Student: The target is a DUF1732 domain-containing protein from a Euryarchaeota archaeon.

Target sequence: MRGAVCGIGLMERKHMGVRQQVVEQEGENFIVGVDWDNQDFLALEVVYRTLRAQLIAEEIRSSGEDGIDVNSLKKHLTQAKTDLGLLQGLKGGARSAITTLEDLRNNLDLIEDKVKEQLSKAEDLL

Starting minibinder sequence: PDYKRVKIGDRDYIAVPAELKVFNGIPIILIPFYKISEDTSEEEAEDIAKEAMERLKELIERLQ

The predicted pose of the binder on its target:
């Protein structure tokens, strides 16, 4: 069937407000989150390359060529989508851990300043 | 560039569609959505659409 147009909407990741960066509608339309500041376009690349591969495979099949292992293609594309979800979860966890470590370092700096302050106050009594 | 004001849920956006041809002229439509307020003027919307298109051109080059 001809006439359906596949589309990918792009939204700044922070504006999606959801846990998923990919929202699929009927397998032909997607909304993906992108992070322009950090140049993180992996979700878009996965969706775009998946959609492109599916469209090319369909064109080849409709032309009568049967050289494509459709099951393996589908398996790899599904695995890439799953792996994208896992990676993005791990990145979130890693970012939280880094923030925690930065907070600890800042607290240590504050404690060091308090030690120096007490030494100065003691010296001022002399 | 051409743009459309759209509402998705409770939020207003500017949609700036661009067509990308893949194998044998098969099209894929890329549509950046930029969040705006209801008070955004037409001049502001045009500036946002220009920025969106420039970013999209750069992104398409990266997808090659």

Nothing here is measured; the structures and all effects on binding are computed predictions.

The first round puts threonine in place of the binder's Ile28, which touches target Ile8, Tyr48, Leu51 and Leu55. What happens?

Tutor: Predicted binding is greatly reduced, and the binder has no reliable placement. Threonine branches like isoleucine, but its hydroxyl probably suits this greasy patch poorly. The starting design remains the template, the best design so far, on which each round builds.

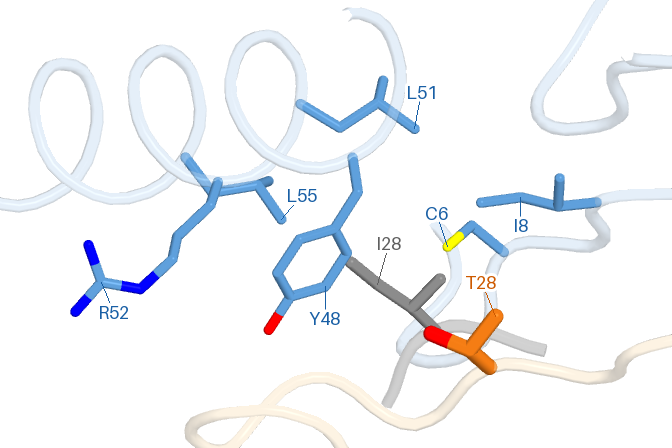
Threonine (orange, new) in place of Ile28 (gray, old), with target Ile8, Tyr48, Leu51 and Leu55 in blue. Each close-up shows one of several predicted models, with close polar atoms joined by dashes; the description keeps to bonds found in a majority of the models.

Student: What about methionine in place of that same Ile28, plus tyrosine in place of Phe33, which lies against target Gly9 and pairs backbones with target Leu10?

Tutor: Computed binding goes down. Tyr33 keeps the old contacts, while Met28 holds the target's helical residues but loses its Ile8. A flexible, unbranched chain may fit less well between strand and helix.

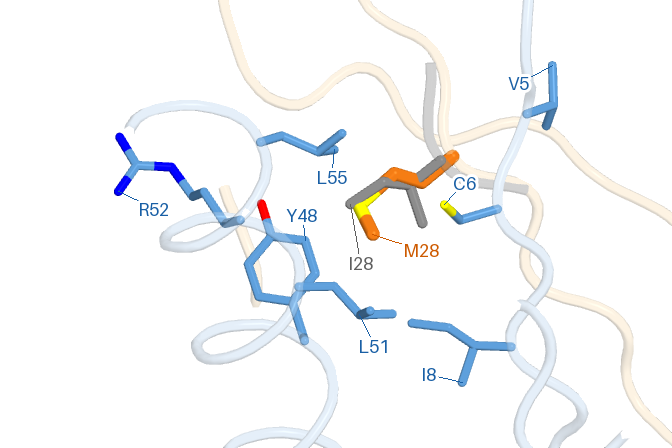
Methionine in place of Ile28, with target Val5, Ile8, Tyr48, Leu51 and Leu55.

Student: And methionine in place of Ile28 alone, in that same patch?

Tutor: It underperforms badly in silico, with no dependable pose. Methionine is thus costly by itself, and the milder loss in the previous round suggests that Tyr33 partly compensates.

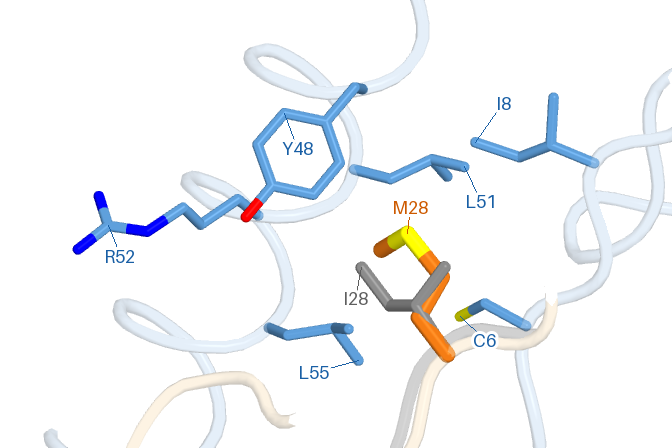
Methionine in place of Ile28, with target Cys6, Ile8, Tyr48 and Leu55.

Student: Next come leucine in place of Ile29 and tyrosine in place of Leu30. Ile29 touches target Val5 and pairs backbones with target Cys6 and Ile8; Leu30 leans on that Ile8.

Tutor: Computed binding drops steeply, and the complex is uncertain. Losing a strand-favoring isoleucine or adding a bulky ring could disturb the pairing, but the two effects cannot be separated.

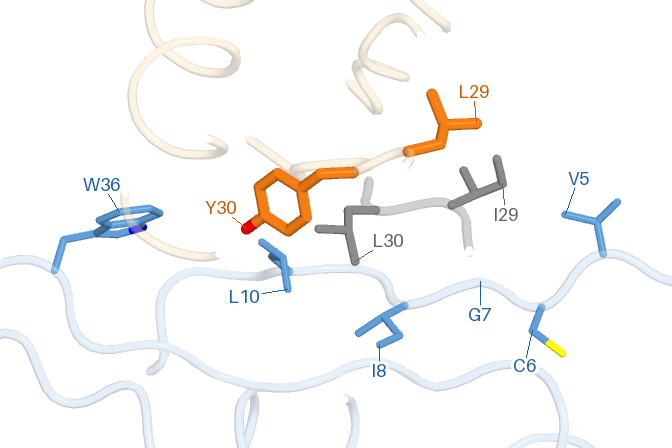
Leucine in place of Ile29 and tyrosine in place of Leu30, overlaid on the template's pose near target Val5, Cys6, Ile8 and Trp36.

Student: On the binder's helix, Arg62 hydrogen-bonds to target Gln39 and touches target Phe41. How does tyrosine in place of Arg62 fare?

Tutor: Predicted binding is essentially unchanged, so arginine stays. Tyrosine still meets Phe41 and hydrogen-bonds to target Glu45 instead, plausibly an even trade.

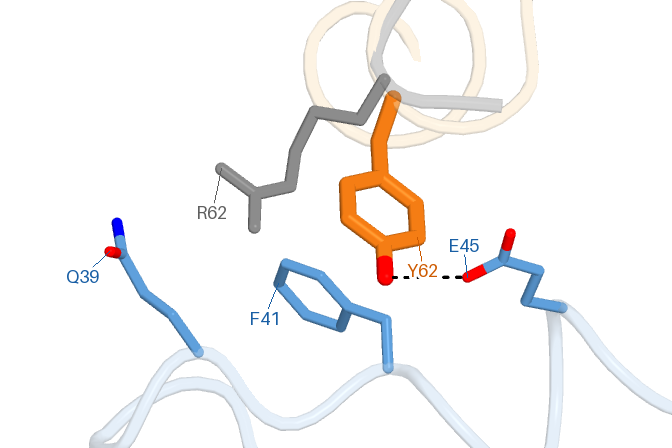
Tyrosine in place of Arg62, with target Gln39, Phe41 and Glu45.

Student: And isoleucine in place of Arg55, which rests on target Trp36?

Tutor: That underperforms in silico and leaves no trustworthy contacts to read. Arginine's long, positively charged side chain may cover an aromatic ring better than a short, branched one.

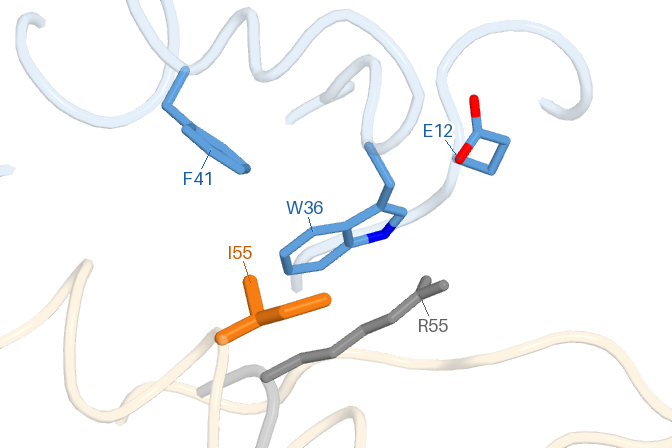
Isoleucine in place of Arg55, with target Glu12, Trp36 and Phe41.

Student: Now take aspartate in place of Lys21, glutamate in place of Ile29 and tyrosine in place of Phe33. Lys21 has no lasting target contact; the others pair with the target's strand and touch its Val5 and Gly9, respectively.

Tutor: Predicted binding is improved, and all three edits enter the template. Asp21 grazes target Tyr48, Glu29 keeps the pairing but leaves Val5, and Tyr33 adds target Met11. Elsewhere, binder Val22 gains a backbone hydrogen bond to target Arg52, while binder Ile26 and Ile28 lose target Glu59 and Leu55, respectively. The gains may outweigh the losses, though no single edit can take the credit.

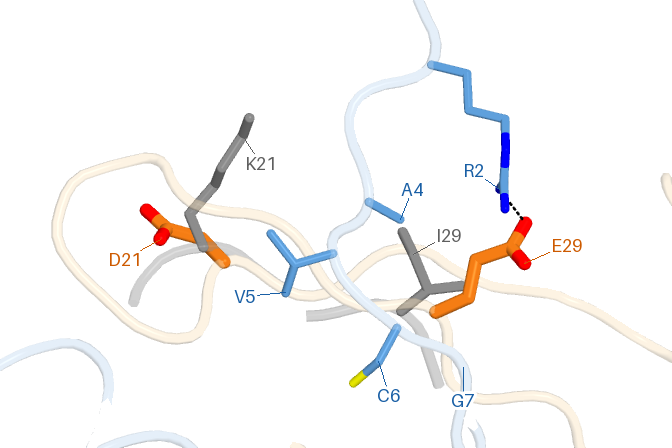
Glutamate in place of Ile29 and aspartate in place of Lys21, with target Arg2, Val5 and Cys6.

Student: What of methionine in place of Leu20, aspartate in place of Phe23 and methionine in place of Ile28? Leu20 touches target Tyr48, Phe23 target Ile56 and Glu59, and Ile28 target Cys6, Tyr48 and Leu51.

Tutor: Computed binding goes down sharply. Both methionines keep their partners, and Met28 adds target Ile8, but Asp23 only brushes Ile56 and binder Val22 loses its hydrogen bond. Swapping a ring for a negative charge near Glu59 probably hurts, and Met28 is already suspect.

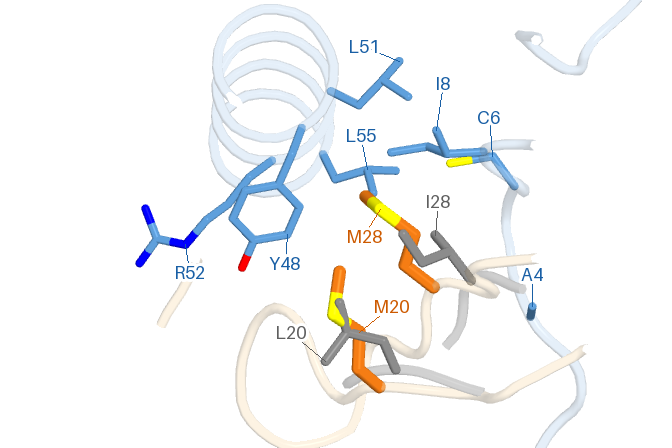
Methionine in place of both Ile28 and Leu20, with target Cys6, Ile8, Tyr48 and Leu51.

Student: How about glutamine in place of Tyr13, which sits against target Met11?

Tutor: Predicted binding is much reduced. Gln13 hardly reaches Met11, suggesting that the methionine needs a broad ring to lie on. Farther off, binder Val22 loses target Tyr48 and its bond to target Arg52, although binder Ile28 regains target Leu55.

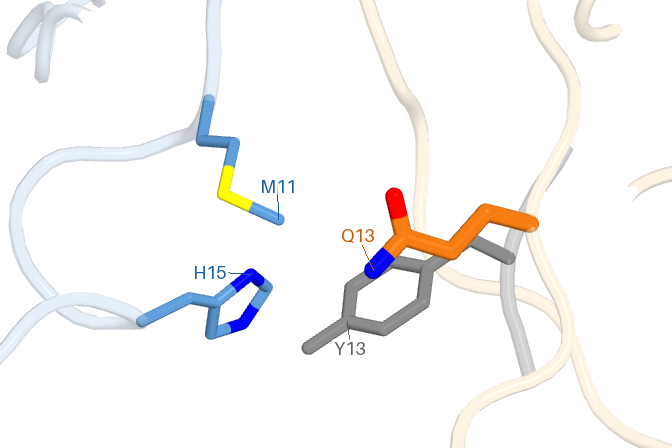
Glutamine in place of Tyr13, with target Met11 and His15.

Student: Consider lysine in place of Arg11, asparagine in place of Pro27 and glutamine in place of Leu63. Arg11 hydrogen-bonds to the backbone of target His15. Pro27 touches target Gly3 and Ala4 and pairs backbones with target Val5. Leu63 contacts target Leu44, Glu45 and Tyr48.

Tutor: The variant underperforms by a wide margin in silico. Lys11 scarcely meets His15, Asn27 retains just the backbone bond, and Gln63 keeps only Glu45. Each edit sheds contact, so any could contribute.

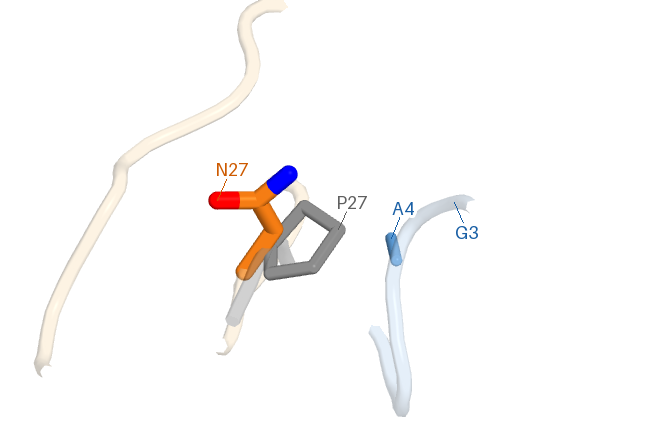
Asparagine in place of Pro27, with target Gly3 and Ala4.

Student: Then phenylalanine in place of Arg55, histidine in place of Leu56 and lysine in place of Arg62? Arg55 lies on target Trp36, Leu56 skims target Leu10 and Trp36, and Arg62 bonds to target Gln39.

Tutor: Computed binding falls a long way, and no convincing pose emerges. The binder's helix may sit less well against the Trp36 region, but which edit matters is unresolved.

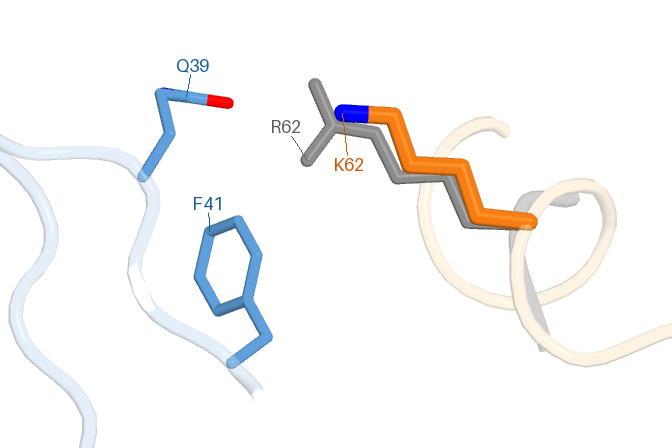
Lysine in place of Arg62, with target Gln39 and Phe41.

Student: Next are alanine in place of Val22, valine in place of Asn24 and valine in place of Leu59. Val22 touches target Tyr48, Arg52 and Leu55, Asn24 hydrogen-bonds to target Glu59, and Leu59 meets target Trp36, Phe41 and Leu44.

Tutor: Predicted binding is about unchanged, and the template stands. Ala22 keeps Tyr48 and the backbone bond to Arg52, Val24 has no stable partner, and Val59 loses Leu44. The contacts don't explain why these losses cost so little.

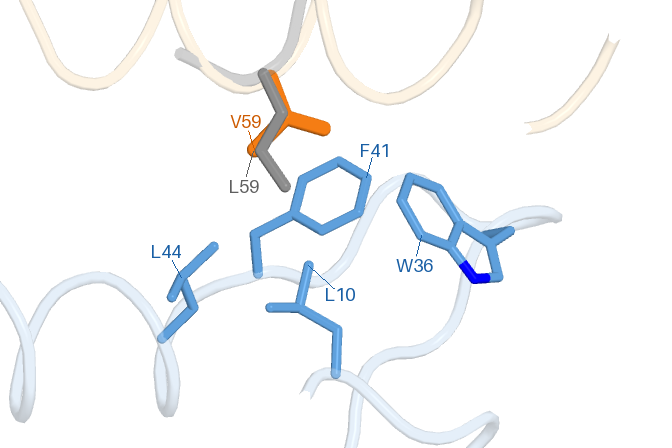
Valine in place of Leu59, with target Leu10, Trp36, Phe41 and Leu44.

Student: What about valine in place of Ile28, which touches target Cys6, Tyr48 and Leu51, with isoleucine in place of Leu30, which touches target Ile8?

Tutor: The pair outperforms the template in silico and is carried forward. Val28 contacts target Cys6 and Ile8, Ile30 meets target Leu10, and binder Phe23 picks up target Leu55. Both new residues are nonpolar and branch close to the backbone, which may favor the paired strand, though neither edit appears alone.

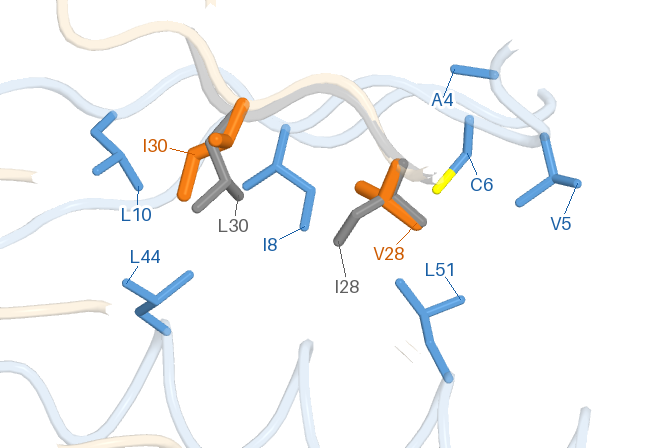
Valine in place of Ile28 and isoleucine in place of Leu30, with target Cys6, Ile8, Leu10 and Leu51.

Student: On this template, what does tyrosine in place of Arg62 do? The arginine again engages target Gln39 and Phe41.

Tutor: Computed binding goes down. Tyrosine trades Gln39 for target Glu45 as before, and binder Val28 gains target Leu51. These contacts offer no clear cause, but an edit that is neutral on one template can evidently cost something on another.

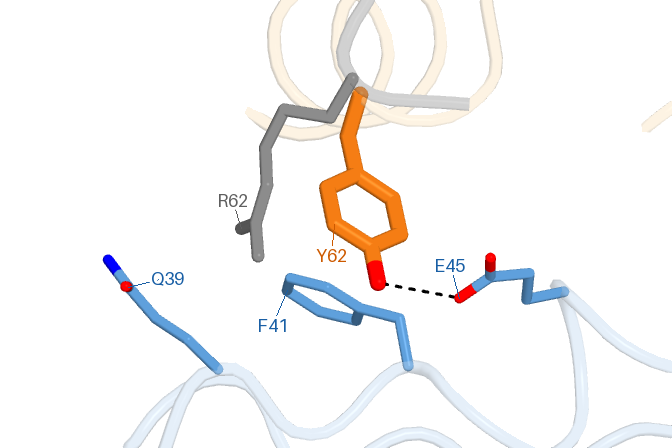
Tyrosine in place of Arg62, beside target Gln39, Phe41 and Glu45.

Student: And threonine in place of Ile31, whose backbone pairs with target Ile8 and Leu10?

Tutor: Computed binding goes up, so Thr31 joins the template. The backbone bonds are the same and don't account for the gain. Perhaps threonine preserves the strand's shape while removing a greasy group that has no target surface to cover.

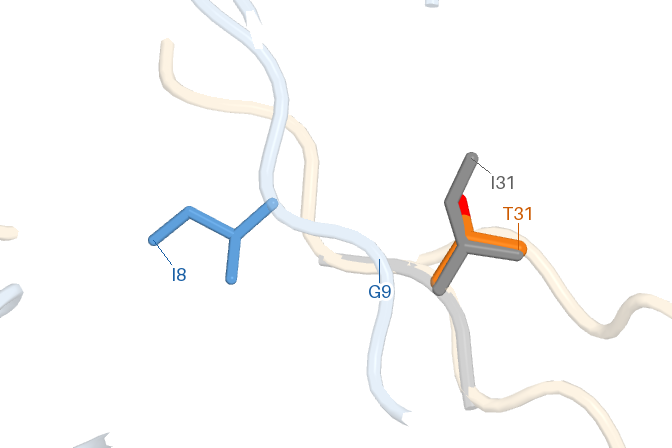
Threonine in place of Ile31, with target Ile8 and Gly9.

Student: How does methionine in place of Val28 fare, where valine touches target Cys6 and Ile8?

Tutor: Predicted binding is reduced, and valine stays. Met28 leaves Cys6, keeps Ile8 and reaches target Tyr48, Leu51, Arg52 and Leu55. Binder Phe23 and Ile26 gain contacts too, but binder Leu20 loses Tyr48 and binder Val22 loses Leu51 and Leu55. The longer chain seems to displace its neighbors from the target's helix.

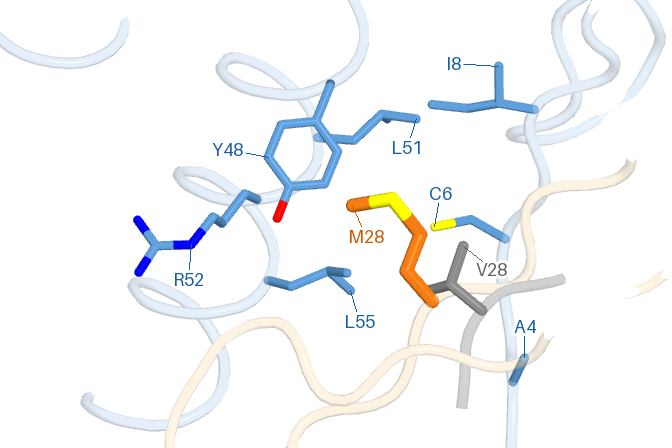
Methionine in place of Val28, with target Cys6, Ile8, Tyr48, Leu51, Arg52 and Leu55.

Student: Which design is best overall?

Tutor: The template carrying Asp21, Val28, Glu29, Ile30, Thr31 and Tyr33. It far outperforms the starting design in silico, with a confidently predicted interface.

Its sequence: PDYKRVKIGDRDYIAVPAELDVFNGIPVEITPYYKISEDTSEEEAEDIAKEAMERLKELIERLQ

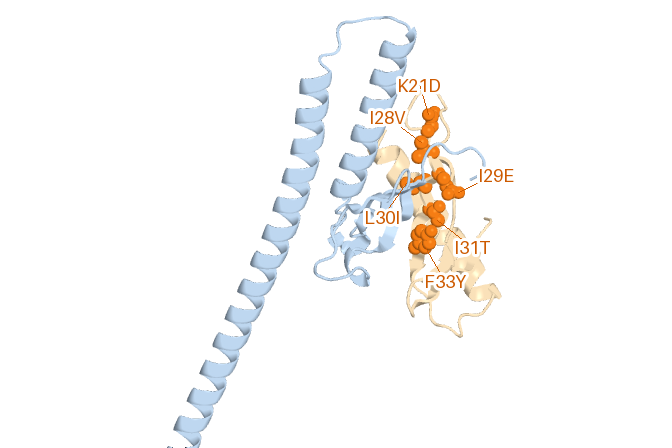
The whole final complex, with the target pale blue, the binder pale orange and side chains that differ from the start as orange spheres.

Student: So what does this target want from a binder?

Tutor: The predictions favor a stretch from binder position 27 to 33 whose backbone pairs with target Val5, Cys6, Ile8 and Leu10. Position 28 does best with a branched, nonpolar side chain, valine or isoleucine, and 30 is aliphatic in every template. Positions 29 and 31 can be polar: the threonine that harms predicted binding at 28 helps at 31.

Around that strand, they favor aromatic rings: binder Tyr13 on target Met11, probably Tyr33 over target Gly9, and probably Phe23 on the target's helix. On the binder's helix, they favor keeping Arg55 against target Trp36 and Arg62 by target Gln39 and Phe41, with nonpolar side chains at 59 and 63.

They argue against threonine or methionine at 28, glutamine at 13 and isoleucine at 55. Aspartate at 23, tyrosine at 30 and polar residues at 27 and 63 also look risky, though each appears only alongside other edits.